The target is a DUF4178 domain-containing protein.

Target sequence: MGFLKRLFGVPEKKKTDVIKRTPMNIKVGDIVIYYEIDYEVLAVIDWVDDGFMWKEYKFQQTPKETCWLSAEVDDGSIGLVFYTLVKDFPYQNNFPKELTYNGKKYFLEEKGTASGSLTSRAGIQSYKCAYQDYISEDETSYLSIEDYGGELEISTGISIRESELNILPGE

Starting nanobody, numbered sequentially along the chain: QVQLQESGGGLVEAGGSLRLSCLGSGLFSRLRIVGWFRQAPGKEREFVASISKSGGTTNYADSVKGRFTISRDNAKNTVYLQMSSLKPEDTAVYYCAGKRWRRPPVWGQGTQVTVSS

Modelled complex:
Amino acid sequence: MGFLKRLFGVPEKKKTDVIKRTPMNIKVGDIVIYYEIDYEVLAVIDWVDDGFMWKEYKFQQTPKETCWLSAEVDDGSIGLVFYTLVKDFPYQNNFPKELTYNGKKYFLEEKGTASGSLTSRAGIQSYKCAYQDYISEDETSYLSIEDYGGELEISTGISIRESELNILPGE
Amino acid sequence: QVQLQESGGGLVEAGGSLRLSCLGSGLFSRLRIVGWFRQAPGKEREFVASISKSGGTTNYADSVKGRFTISRDNAKNTVYLQMSSLKPEDTAVYYCAGKRWRRPPVWGQGTQVTVSS
């Protein structure tokens, strides 16, 4: 191993591993580029139930414009859904099994609760929601009503491909 | 809302066979993956086998590989677990579970499998 060619002070078998970002290891402070819009990642939610795990990310384009990315690995591929917040939802309570929003008809798919943890610049905290999920008639769009301890959040979502994202590690 | 119902459990001698069925209702086609889990008394629930929506990808726990086969019939909204070469340690309540994108799994009520020596 030691020989006259050995450059002093530096092992030649040293390998530099670059840890690539995927939609499953996005961190707070990373930048995600989607269709030429830069989003700062504000929070990571790690959801867990009976050994099943999935992630959600809170993205911010501007201080008043946030959205979510849902990410889950299944059978070696990554499924992604990009959610945009709904601001003027026409239903207030007693959400029906069928509803119409923005010209699309949605059917109730499932209600339930989910638990996990949220990581942000403020730290890590327990995170829980009650949800009511809908799927559009043509199955191209999701609509979710989520209750975070009395605070409702409504969103619509579409499936996207990993190739549509560029993930830049933050500092 | 998807509901899952297991059937086909029972008492069988070691070395014997059973076929479990998981019948889905509602939006069963929306489940991306369906699997079998089992729980013996005093133990934690453990993974047994899973199958993708298309049926093209299957996974098995090491303890059942070569003895159990999972299959799916989408026309009947049913997933099957064919169990062969059964052992007393396979005794458990067997649960069917389905996983949608983004949310916790949906569980059936369970069916008892008892393997006598």

All structures and outcomes here are computed by a structural model, so they are plausible predictions that no measurement has confirmed.

Q: What does K99S/W101R, in the nanobody's CDR3, do to the starting design?

A: It brings a large predicted loss. In the starting design, our first template, Lys99 forms a salt bridge with target Glu72 and rests against target Phe52 and Trp54, while Trp101 meets target Glu72 and Gly79. The candidate has no reliable placement on the target, which suggests that at least one of these side chains anchors the loop.

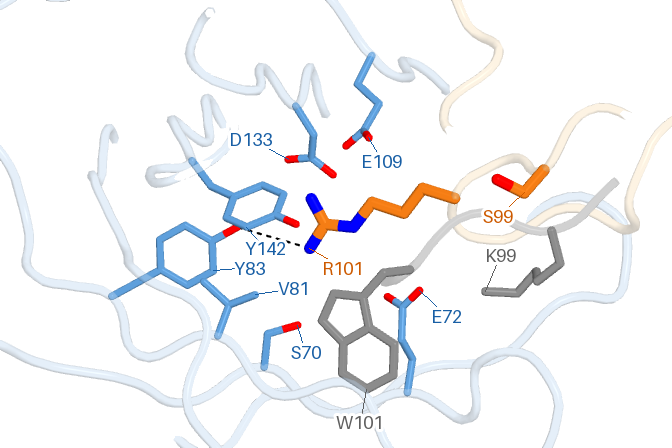
K99S/W101R near target Glu72, Tyr83 and Asp133, with old side chains in gray, new ones in orange and target residues in blue. The close-ups each come from a single predicted structure, whose polar contacts are dashed; a bond that most other predictions lack is treated as absent in the text.

Q: What about replacing the CDR3 arginines with R100S/R102G/R103Y?

A: This ranks far worse and cannot be docked with confidence. In the template, Arg100 pairs with target Glu109, Glu110 and Asp133, Arg102 with target Glu56 and Glu146, and Arg103 with target Asp133 and Glu146. Such an acidic surface probably needs some positive charge opposite it.

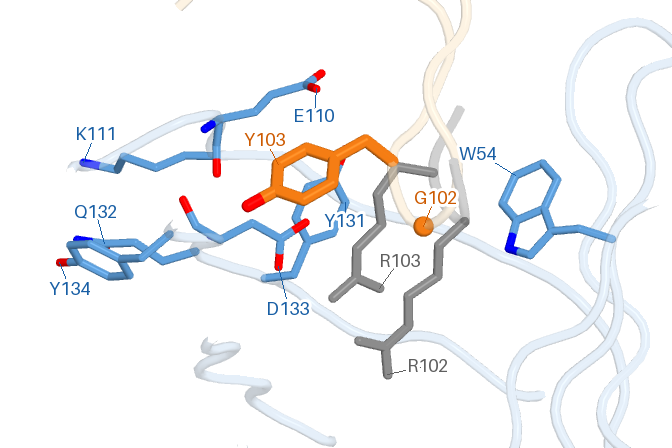
R102G/R103Y laid onto the template's pose, near target Trp54, Tyr131 and Asp133.

Q: How does R32K/W101R, spanning CDR1 and CDR3, fare?

A: The predicted loss is large, again with no dependable pose. Lysine keeps the charge that the binder's Arg32 offers target Glu72 and Asp74, so suspicion falls on trading the ring at 101 for a charge, though neither substitution is isolated.

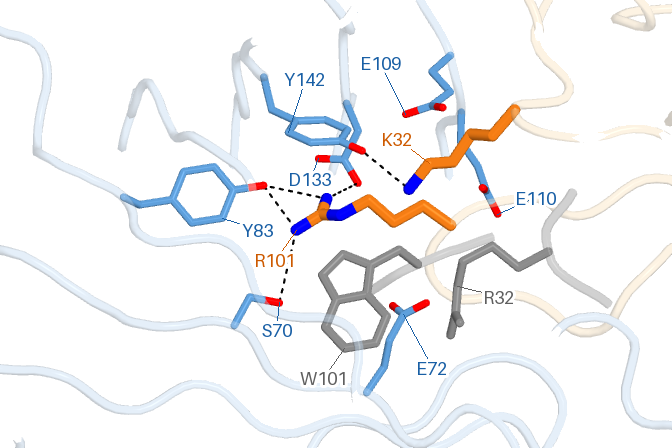
R32K/W101R with target Ser70, Glu72, Tyr83 and Asp133.

Q: What happens with R32H/S52H/R102L, one substitution in each CDR?

A: The ranking is essentially unchanged, and the template stays. Leu102 gives up arginine's salt bridges but lies against target Trp54, Ser70 and Val81, keeping a backbone hydrogen bond to target Glu72. The binder shifts, with His32 and His52 hydrogen bonding to target Asp74 and Asp75, respectively. The new contacts may offset the lost ones.

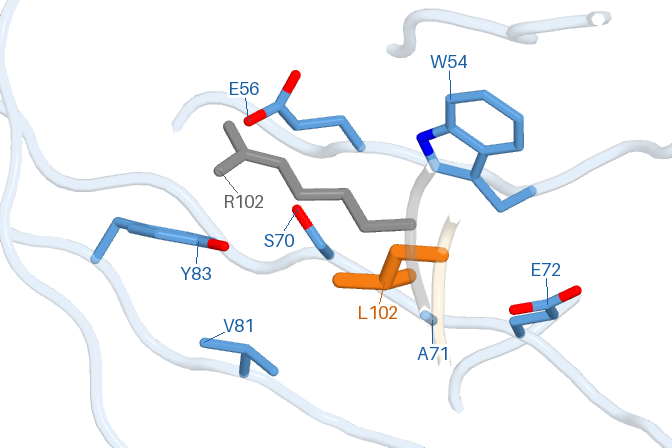
R102L among target Trp54, Glu56, Ser70 and Val81.

Q: Where does S52L/W101I, in CDR2 and CDR3, rank?

A: Far worse, and its position on the target is uncertain. The binder's Ser52 only grazes target Asp75, whereas Trp101 sits in the interface. Branched isoleucine may be a poor stand-in for a flat ring, though leucine beside an aspartate could also hurt.

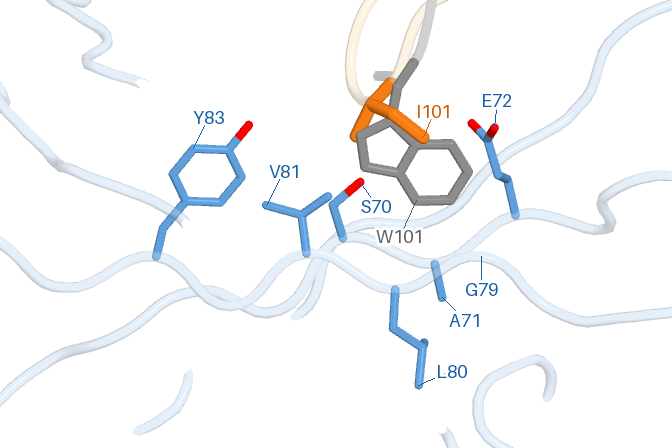
W101I beside target Glu72, Gly79 and Val81.

Q: What comes of L27F/R100F, which puts phenylalanine in CDR1 and CDR3?

A: A predicted gain, and this candidate becomes the template. Where Leu27 touches only target Glu109, Phe27 also reaches target Phe107 and Ile135. Phe100 loses arginine's salt bridges but still lies along target Glu109 and Glu110. Broader nonpolar contact may explain the gain, and the charge at 100 appears dispensable.

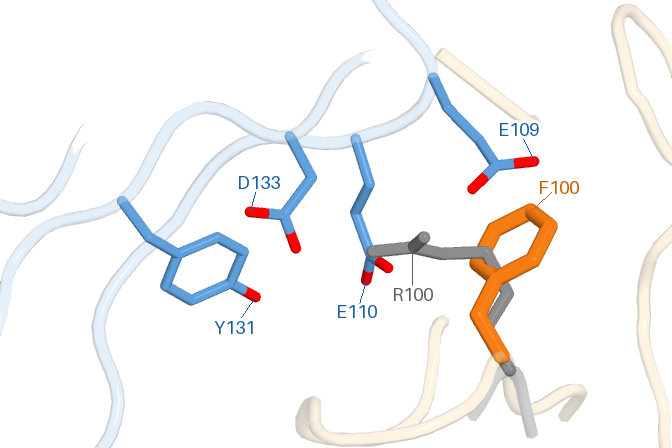
R100F with target Glu109, Glu110, Tyr131 and Asp133.

Q: How does K53R/W101F compare with this template?

A: It ranks better, and both substitutions are carried forward. In CDR2, Lys53 has no lasting partner, but Arg53 forms a salt bridge with target Glu139. Trp101 touches target Glu72, Asp74 and Gly79, while Phe101 settles against the target's strands at Ser70 to Glu72 and Gly79 to Val81. The smaller ring may fit more easily, though the new salt bridge could share the credit.

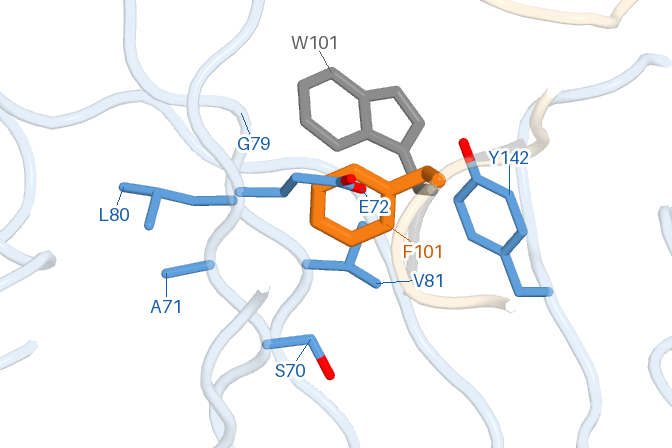
W101F against target Ser70, Ala71, Glu72, Gly79, Leu80 and Val81.

Q: What is the effect of S29D/I33Y in CDR1?

A: It is a predicted loss. The binder's Ile33 touches target Phe8, but Tyr33 finds no consistent partner, and neither serine nor aspartate has one at 29. The lost contact, or added negative charge near an acidic target, could be responsible.

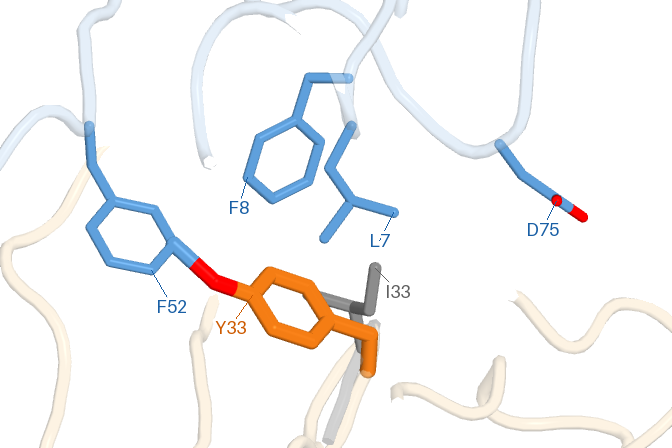
I33Y near target Leu7, Phe8, Phe52 and Asp75.

Q: And R32S/I33Y/G56S, across CDR1 and CDR2?

A: This ranks better and becomes the template. Tyr33 now leans on target Phe52, replacing isoleucine's contact with target Phe8. Ser32 gives up the salt bridges to target Glu72 and Asp74, and binder position 56 has no regular contact before or after. Since I33Y appears in both a loss and a gain, its value may depend on its company, perhaps a smaller neighbor at 32.

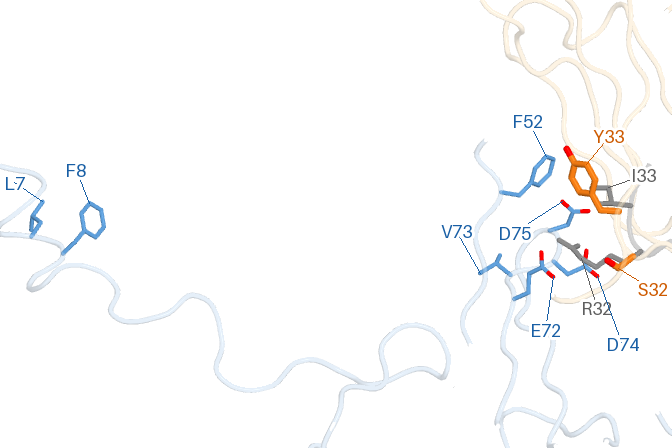
R32S/I33Y with target Phe8, Phe52, Glu72 and Asp74.

Q: What does K99R/F101M do in CDR3?

A: The candidate ranks worse. Arg99 keeps the salt bridge to target Glu72 but loses lysine's contact with target Phe52. Met101 picks up target Asp74 while letting go of target Ser70, Ala71, Leu80 and Val81. A flexible chain probably covers these strands less well than a phenyl ring.

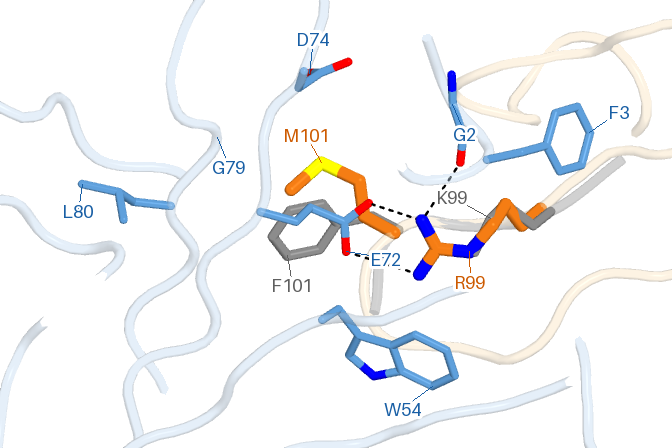
K99R/F101M near target Trp54, Glu72, Asp74 and Gly79.

Q: How about T57R/R103Y, in CDR2 and CDR3?

A: A large predicted loss follows. Arg57 touches target Asp75, as threonine does. Tyr103 stays against target Tyr131 and hydrogen bonds to target Ser144 and Glu146, but arginine's salt bridges to target Asp133 and Glu146 disappear, as does the one between binder Arg102 and Asp133. Neutral hydrogen bonds seem a poor exchange for charge here.

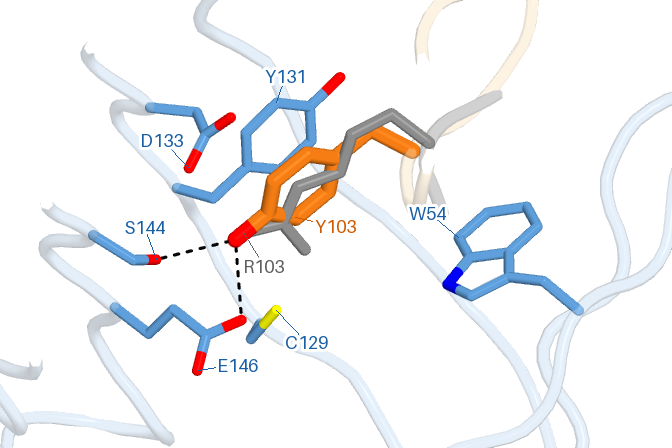
R103Y among target Tyr131, Asp133, Ser144 and Glu146.

Q: What if CDR3 takes isoleucines, as in F100I/P105I?

A: It ranks far worse. Ile100 keeps target Glu110 but loses Glu109. Pro105 rests on target Asp49 and Phe52, whereas Ile105 meets target Leu7 and Phe8, with a backbone hydrogen bond to Asp49. The binder's Tyr33 also leaves target Phe52, and its Arg30 leaves target Glu139. Removing a rigid proline may unsettle contacts beyond its own loop.

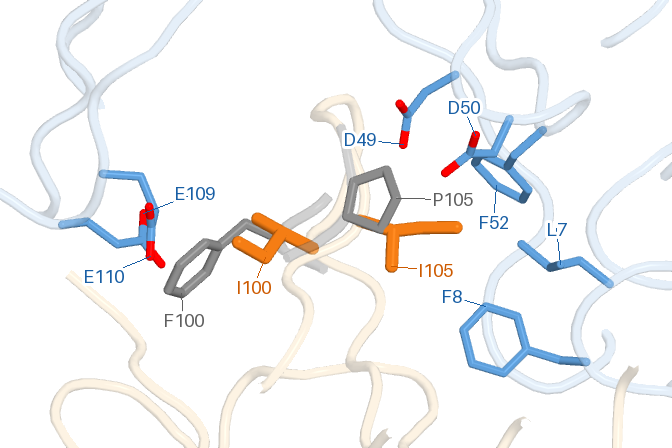
F100I/P105I with target Phe8, Asp49, Phe52, Glu109 and Glu110.

Q: How does F27L/S50T/R102S, touching every CDR, turn out?

A: As a predicted loss. Leu27 loses target Ile135, while Thr50, like serine, just brushes target Asp75. Ser102 retains the backbone hydrogen bonds to target Trp54 and Glu72, but lacks arginine's salt bridges to target Glu56, Asp133 and Glu146. The shorter reach at both 27 and 102 may contribute.

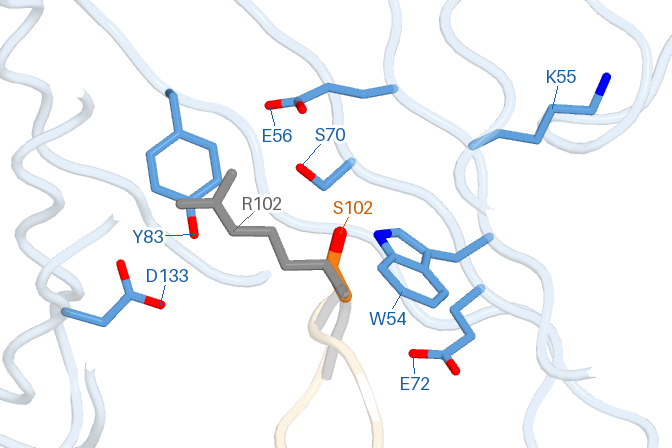
R102S near target Trp54, Glu56, Glu72 and Asp133.

Q: What follows from S32Y/T57I/R103Y?

A: The candidate ranks far worse. Tyr32 adds a hydrogen bond to target Glu72, and Ile57 stays on target Asp75, but Tyr103 again forfeits the salt bridges to target Asp133 and Glu146. The binder's Arg53 also parts from target Glu139. The recurring losses with R103Y point to a need for arginine, although it is never changed alone.

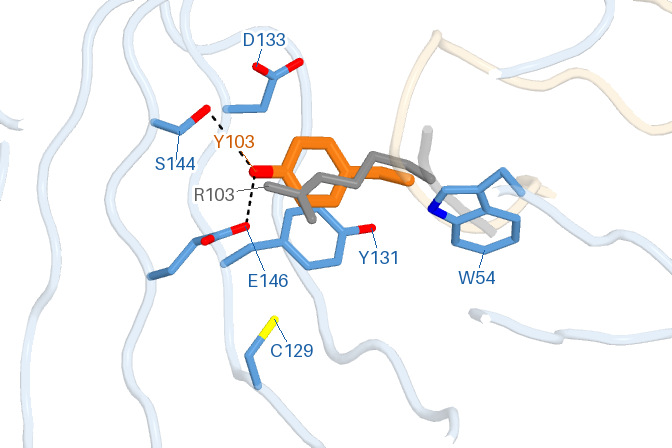
R103Y beside target Trp54, Tyr131, Asp133 and Glu146.

Q: Where does R53F/F100R/P104M, in CDR2 and CDR3, land?

A: It shows a large predicted loss and no trustworthy pose. It removes the charge that pairs with target Glu139, along with a proline nestled among target Asp49, Trp54, Ala114 and Tyr131. The starting design accommodates Arg100, so the other substitutions are likelier causes.

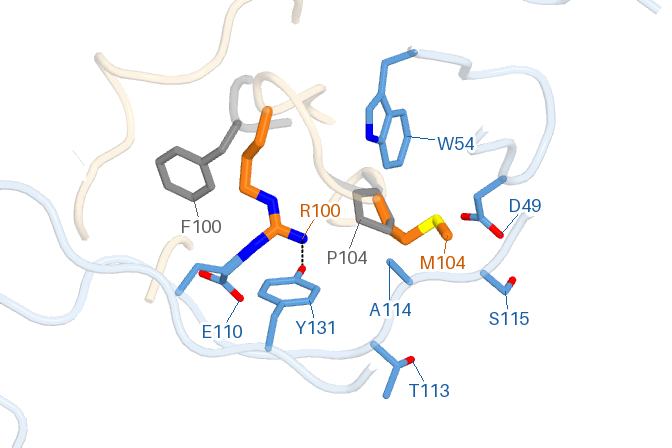
F100R/P104M with target Asp49, Trp54, Glu110 and Tyr131.

Q: What does F27L/S32R/F101R do across CDR1 and CDR3?

A: It ranks far worse, with no convincing placement. Leu27 and Arg32 both dock in the starting design, which implicates Arg101. Even with target Glu72 close by, this patch appears to prefer a nonpolar ring to a positive charge.

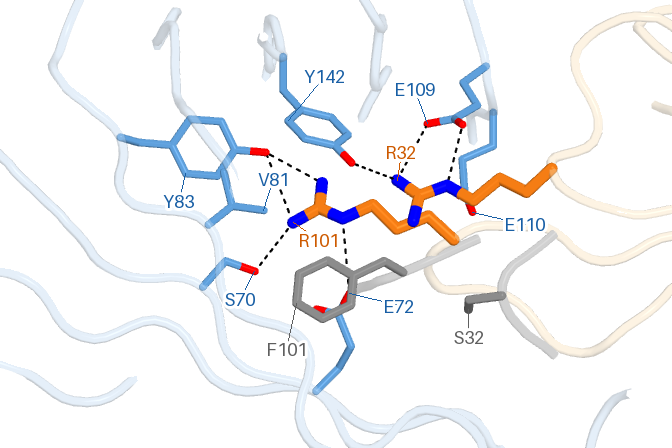
S32R/F101R near target Ser70, Glu72, Val81 and Tyr83.

Q: And restoring starting residues with F27L/F101W?

A: The predicted loss is large. Leu27 drops target Ile135, and binder Arg102 loses its salt bridge to target Asp133, yet Trp101 touches the same target residues as Phe101. The bulkier ring may strain the loop, but the contacts do not explain the size of the loss.

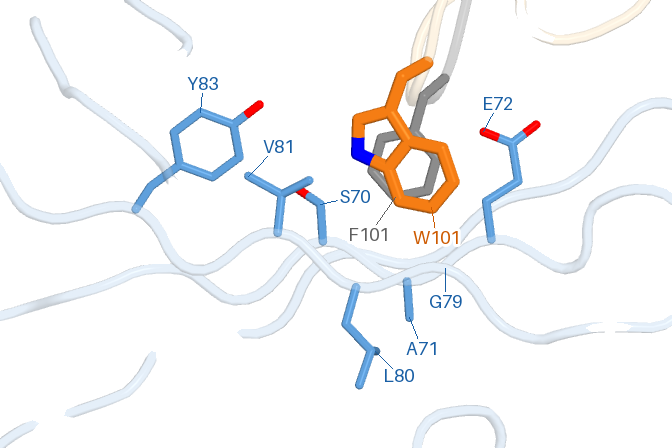
F101W against target Ser70, Glu72, Gly79 and Val81.

Q: How does R30N/Y33F/K99M, in CDR1 and CDR3, compare?

A: It ranks far worse. Asn30 offers just a hydrogen bond to target Glu109, where arginine pairs with target Glu109 and Glu139 and touches Ile135. Met99 still meets target Phe52 and Trp54 but cannot form the salt bridge to Glu72. Phe33 moves from target Phe52 to Asp74 and Asp75, and binder Arg53 loses target Glu139. Lost charge pairing is a plausible common cause.

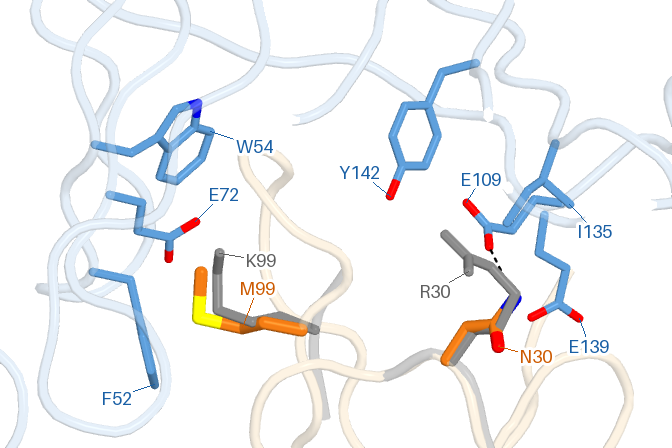
R30N/K99M with target Phe52, Trp54, Glu72, Glu109 and Glu139.

The best design overall carries L27F/R32S/I33Y/K53R/G56S/R100F/W101F. It ranks far better than the start and has a confidently predicted interface.

Final sequence: QVQLQESGGGLVEAGGSLRLSCLGSGFFSRLSYVGWFRQAPGKEREFVASISRSGSTTNYADSVKGRFTISRDNAKNTVYLQMSSLKPEDTAVYYCAGKFFRRPPVWGQGTQVTVSS

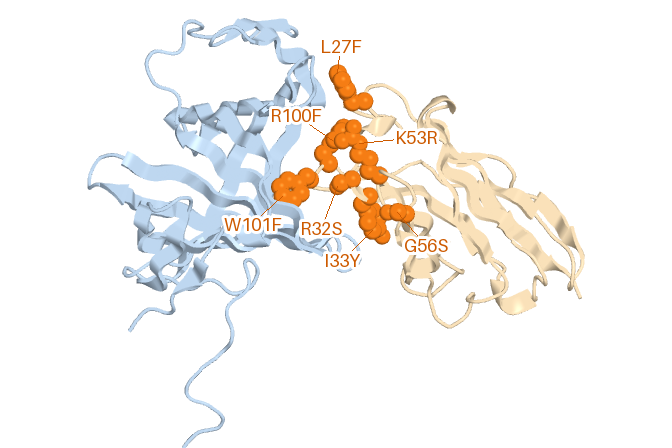
The whole final complex, with the target in pale blue, the binder in pale orange and side chains that differ from the start as orange spheres.

For this target, the predictions favor a CDR3 that combines positive charge with close nonpolar contact. Lys99 pairs with target Glu72, while Arg102 and Arg103 share the acidic patch of target Glu56, Asp133 and Glu146. Phenylalanine suits binder position 101, over the target's strands around Ala71 and Val81, and also serves at 100. The binder's Pro104 and Pro105 sit against target Phe52, Trp54 and Tyr131 and probably hold the loop's shape.

Around that core, the favored design puts Phe27 on target Ile135, Tyr33 on target Phe52 with a small neighbor at 32, and Arg30 and Arg53 at target Glu139. Because the substitutions come in groups, each preference is an inference. The predictions argue against arginine, aliphatic side chains or a return to tryptophan at 101, tyrosine at 103, replacing the prolines, and removing the charges at 30 and 99. Small residues at 102 also fare poorly, though leucine is tolerated in a shifted pose. Positive charge appears to matter at particular sites, since candidates that give it up at 32 or 100 can still rank better.